User: Which surface of this SgcJ/EcaC family oxidoreductase does my nanobody cover?

Target: MFLKDAPSKTLDATVTGKTRYTFLVTGTQEAEIAALFDKWNAALQTGNPDEVVKLYAKNAVLLPTLSNQVRIDRSQMRDYFQHFLKYQPIGTILQQNIRVIDKSIAINSGIYSFNIIKNNQPEKVVARYSFVYHHDGNDWLIVDHHSSAMPE

Starting nanobody: QVQLVESGGGLVQAGGSLRLSCAASGFTFSKEKMYWYRQAPGKEREWVAAINPSGGITRYADSVKGRFTISRDNAKNTVYLQMNSLKPEDTAVYYCNVMLVYNFRKPISYWGQGTQVTVSA

Model: It mainly covers strands, including a hydrophobic patch at target Leu94 and Ile111 and a stretch from Asn115 to Val126. Numbering is sequential along each chain, with no antibody scheme. All structures and outcomes here are computed predictions about the interface, not measurements.

User: Is the CDR3 mutant Val101 to Leu worth synthesizing for tighter binding?

Model: No, it is predicted to bind far worse. Valine rests against target Val126, and with leucine the complex cannot be placed reliably. The site may lack room for a longer side chain.

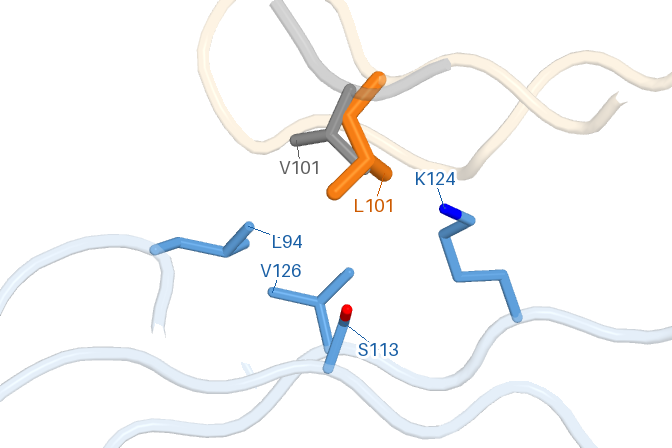
Val101 to Leu near target Leu94, Lys124 and Val126, with the old side chain gray, the new one orange and target residues blue. Only one of the repeated predictions is pictured each time, with dashes for its possible hydrogen bonds; the text goes by what most predictions agree on, which may be fewer bonds.

User: Is complex formation favoured or disfavoured by Lys33 to Asn in CDR1?

Model: Strongly favoured, in the prediction. Lysine only lies against target Asn115, whereas asparagine also hydrogen bonds to it. That bond may help, as may removing a long, positive side chain. This mutant becomes the parent sequence.

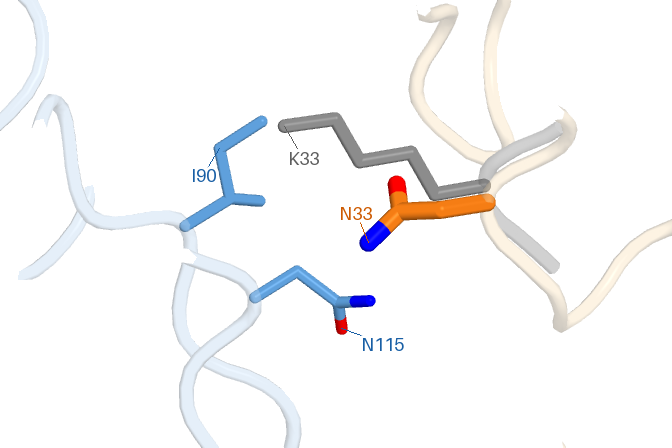
Lys33 to Asn, with target Ile90 and Asn115.

User: Is binding gained or reduced with Asn33 to Glu plus Pro107 to Asp in CDR3?

Model: Neither; predicted binding is about the same, so the parent sequence stays. Glu33 touches target Asn115 without the hydrogen bond, and Asp107 keeps target Lys124 but loses Val126. Binder Glu32 and Met99 lose their bonds to target Lys124, while binder Arg59 finds new backbone hydrogen bonds, which may compensate.

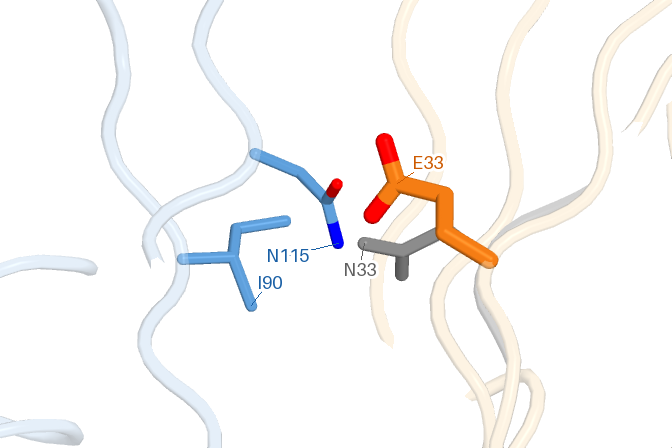
Asn33 to Glu, with target Ile90 and Asn115.

User: Would Asn33 to Asp with Tyr35 to Trp, both in CDR1, make the binder better?

Model: Probably not; it looks far worse in the model. Asp33 keeps the hydrogen bond to target Asn115 and forms a salt bridge with target Lys124, while binder Glu32 loses its own. Trp35 still meets target Pro122 but lacks tyrosine's hydrogen bond to Asn115. Either substitution could be responsible.

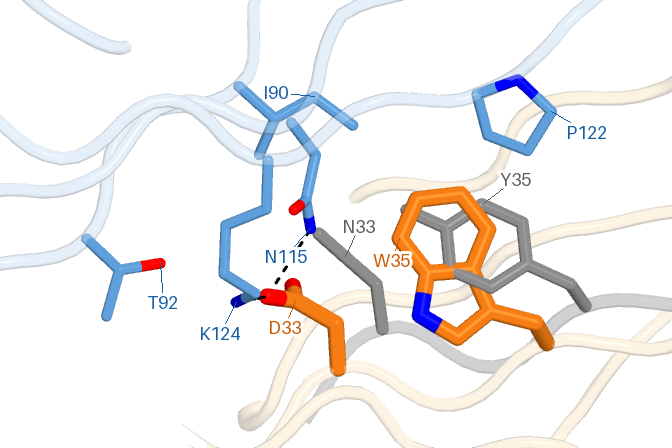
Asn33 to Asp and Tyr35 to Trp, with target Asn115, Pro122 and Lys124.

User: Is Arg105 to Glu in CDR3 worth making if I want tighter binding?

Model: No, it is expected to bind worse. In the parent sequence, arginine forms a salt bridge with Glu152 in a target loop. Glutamate loses this and only grazes target Val126, plausibly because the two negative charges repel.

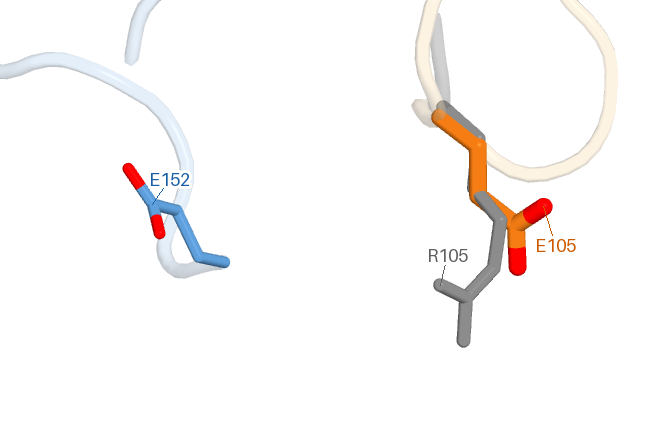
Arg105 to Glu, with target Glu152.

User: Does Val101 to Pro favour or disfavour the complex?

Model: It is predicted to disfavour it heavily. Valine sits against target Lys124 and Val126, and the mutant has no dependable bound arrangement. Proline restricts the backbone and removes its amide hydrogen, so it may distort CDR3.

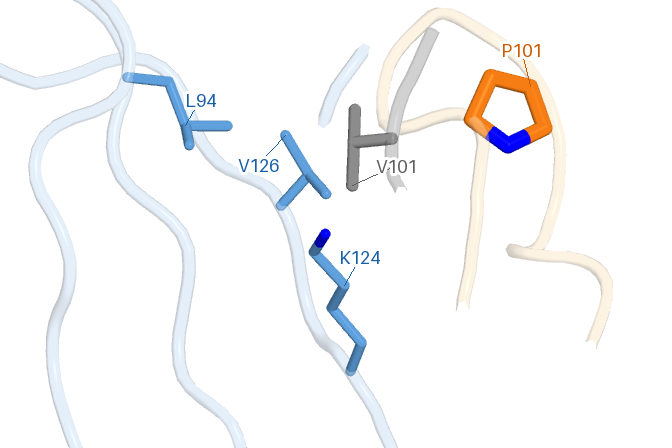
Val101 to Pro, with target Leu94, Lys124 and Val126.

User: Do I gain or lose binding with Val101 to Trp and Phe104 to Tyr, both in CDR3?

Model: Predicted binding is greatly reduced. Trp101 reaches target Leu94, Ile111 and Met150, while Tyr104 leaves the patch that phenylalanine occupies. Binder Met99 loses its backbone hydrogen bond and binder Arg105 its salt bridge. Tryptophan may displace its neighbour, though this pair cannot establish that.

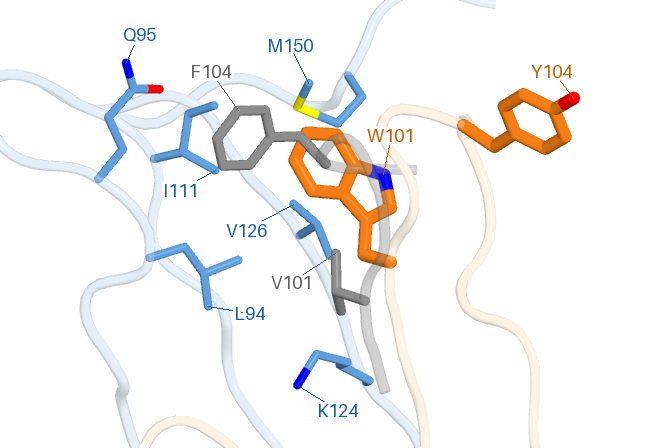
Val101 to Trp and Phe104 to Tyr, with target Leu94, Ile111, Val126 and Met150.

User: Would Met99 to Arg in CDR3 improve the binder?

Model: Probably not; the prediction is far worse. Methionine lies along target Pro122, Glu123 and Lys124, with a backbone hydrogen bond to the last. Arginine yields no trustworthy complex, perhaps because it brings a positive charge into a snug site beside that lysine.

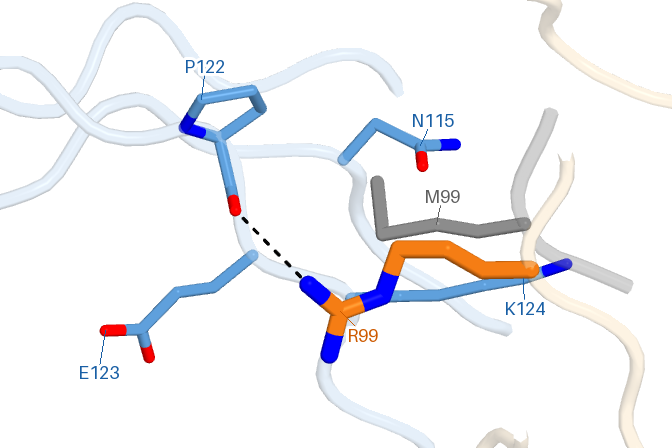
Met99 to Arg, with target Pro122, Glu123 and Lys124.

User: Does Tyr35 to Thr merit synthesis?

Model: No, it is predicted to bind much more weakly. Threonine loses the hydrogen bond to target Asn115 and scarcely reaches Pro122. Binder Trp47, Arg59 and Met99 each lose a contact too. A hydroxyl on so short a side chain apparently cannot replace tyrosine's.

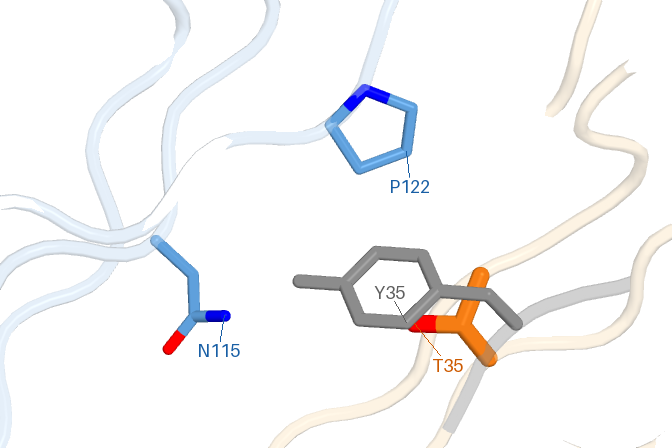
Tyr35 to Thr, with target Asn115 and Pro122.

User: Is the complex favoured or disfavoured by Tyr35 to Phe with Phe104 to Leu?

Model: Strongly disfavoured, according to the model. Phe35 lacks the hydroxyl that bonds to target Asn115, and Leu104 offers no ring to target Leu94 and Ile111. No reliable complex emerges, so contacts cannot show which loss matters more.

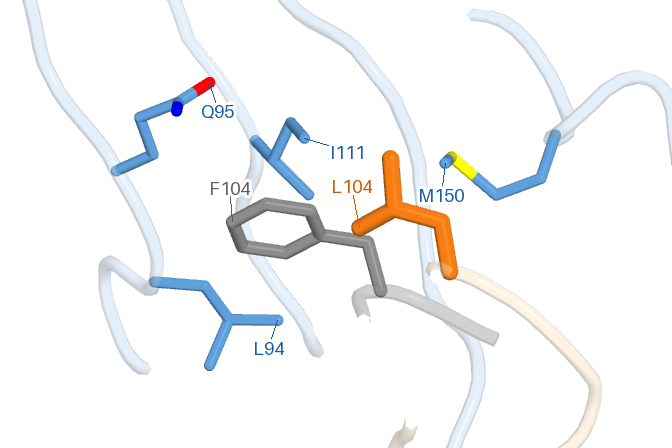
Phe104 to Leu, with target Leu94, Gln95 and Ile111.

User: Is binding gained or reduced with Phe104 to Trp alone?

Model: Sharply reduced, as computed. Tryptophan still touches target Leu94 and Ile111 and trades Gln95 for Met150. That hardly explains so large a drop, though the bigger ring may fit awkwardly.

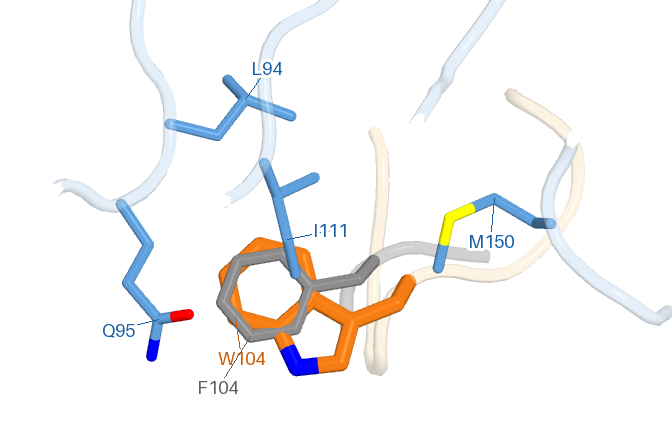
Phe104 to Trp, with target Leu94, Gln95, Ile111 and Met150.

User: Would Asn33 to Phe with Phe104 to Tyr make a better binder?

Model: Probably, yes; predicted binding improves. Phe33 gives up the hydrogen bond to target Asn115 but stays against it and adds hydrophobic contact with Ile90. Tyr104 keeps target Leu94 and Ile111 but loses Gln95, and binder Ile57 leaves target Gln45. Covering Ile90 may drive the gain, but neither substitution is isolated. Both enter the parent sequence.

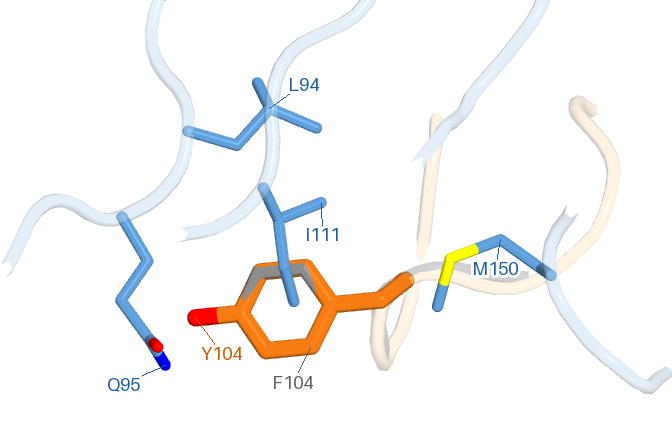
Phe104 to Tyr, with target Leu94, Gln95 and Ile111.

User: Is the CDR2 mutant Asn52 to Asp worth synthesizing?

Model: Probably not; computed binding looks unchanged, and the parent sequence keeps Asn52. Neither side chain touches the target consistently. Binder Ile57 and Arg59 pick up target Gln45, while binder Trp47 and Pro107 each lose a contact, changes that may cancel.

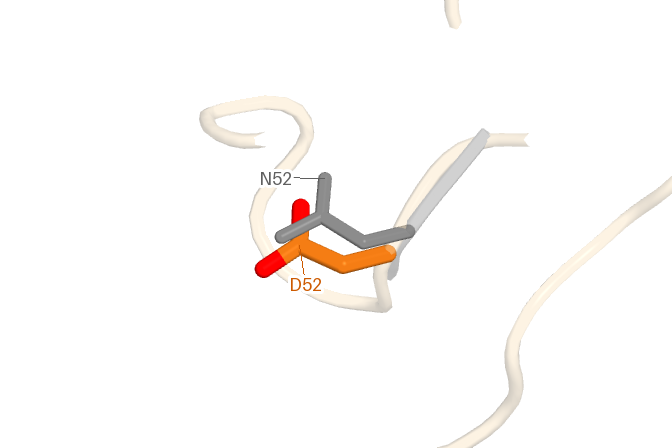
Asn52 to Asp, with no target residue near enough to be drawn.

User: Is complex formation helped or hindered by Tyr35 to Gly?

Model: Hindered, in the prediction. Without a side chain, this position loses both target Asn115 and Pro122, and binder Met99 slips off target Glu123. Glycine probably leaves a gap where the ring sits.

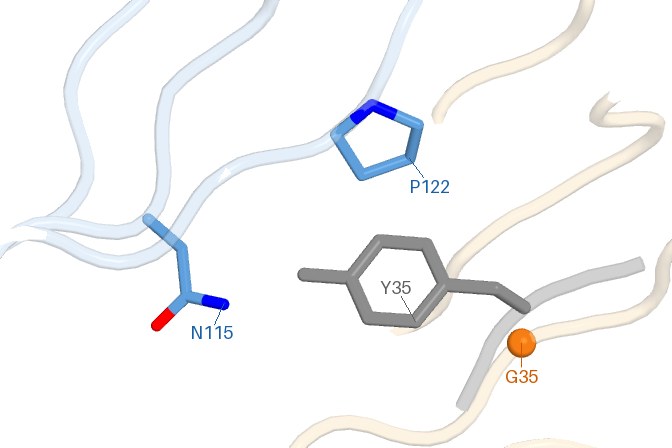
Tyr35 to Gly, with target Asn115 and Pro122.

User: Does binding rise or fall with Phe33 to Ile?

Model: Neither; it is predicted to stay about level, so Phe33 remains. Isoleucine contacts the same target residues, Ile90 and Asn115, suggesting that a hydrophobic side chain here need not be aromatic.

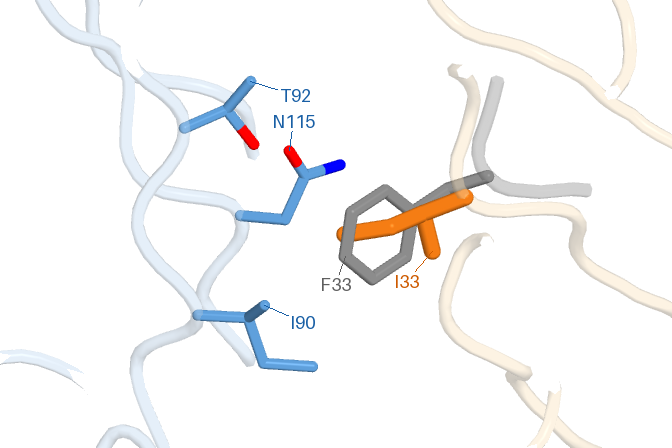
Phe33 to Ile, with target Ile90, Thr92 and Asn115.

User: Would Tyr104 to Asp make the binder better?

Model: Probably not; modelled binding is far worse. Aspartate keeps target Ile111 but loses Leu94. A short, charged side chain is likely a poor match for this hydrophobic patch.

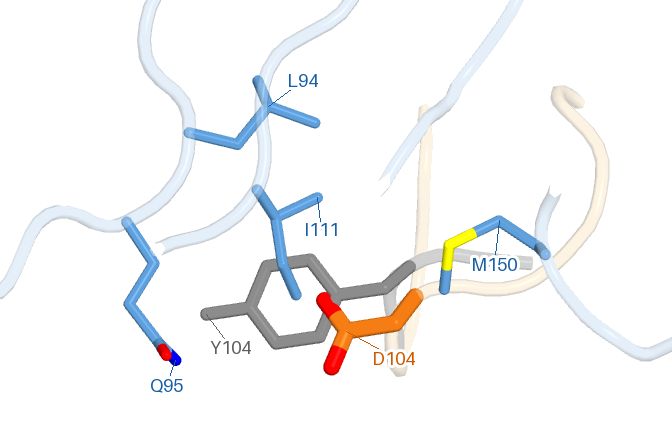
Tyr104 to Asp, with target Leu94 and Ile111.

User: Which design comes out best overall?

Model: The one carrying Lys33 to Phe and Phe104 to Tyr. It is predicted to bind far better than the starting nanobody, with a confidently modelled interface.

Final nanobody: QVQLVESGGGLVQAGGSLRLSCAASGFTFSKEFMYWYRQAPGKEREWVAAINPSGGITRYADSVKGRFTISRDNAKNTVYLQMNSLKPEDTAVYYCNVMLVYNYRKPISYWGQGTQVTVSA

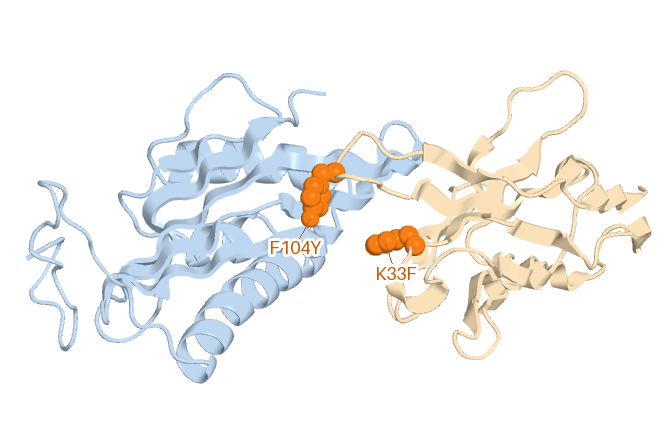
The final complex, with the target pale blue, the binder pale orange and the changed side chains, Phe33 and Tyr104, as orange spheres.

User: What does this target want from a binder?

Model: In CDR1, the predictions favour Tyr35, whose ring meets target Pro122 while its hydroxyl reaches Asn115. At binder position 33, asparagine does much better than lysine. With Tyr104 present, phenylalanine and isoleucine serve about equally there, against target Ile90.

In CDR3, they favour Met99 along target Pro122 to Lys124, a compact Val101 against target Val126, and phenylalanine or tyrosine at 104 over target Leu94 and Ile111. Arginine is preferred to glutamate at binder 105, although its salt bridge is not among the final contacts. The final model also pairs binder Glu32 with target Lys124 and sets framework Tyr37 and Trp47 against target Pro122, but no mutant tests these.

The predictions argue against shrinking binder Tyr35, putting arginine at 99, enlarging Val101 or replacing it with proline, and placing tryptophan or aspartate at 104.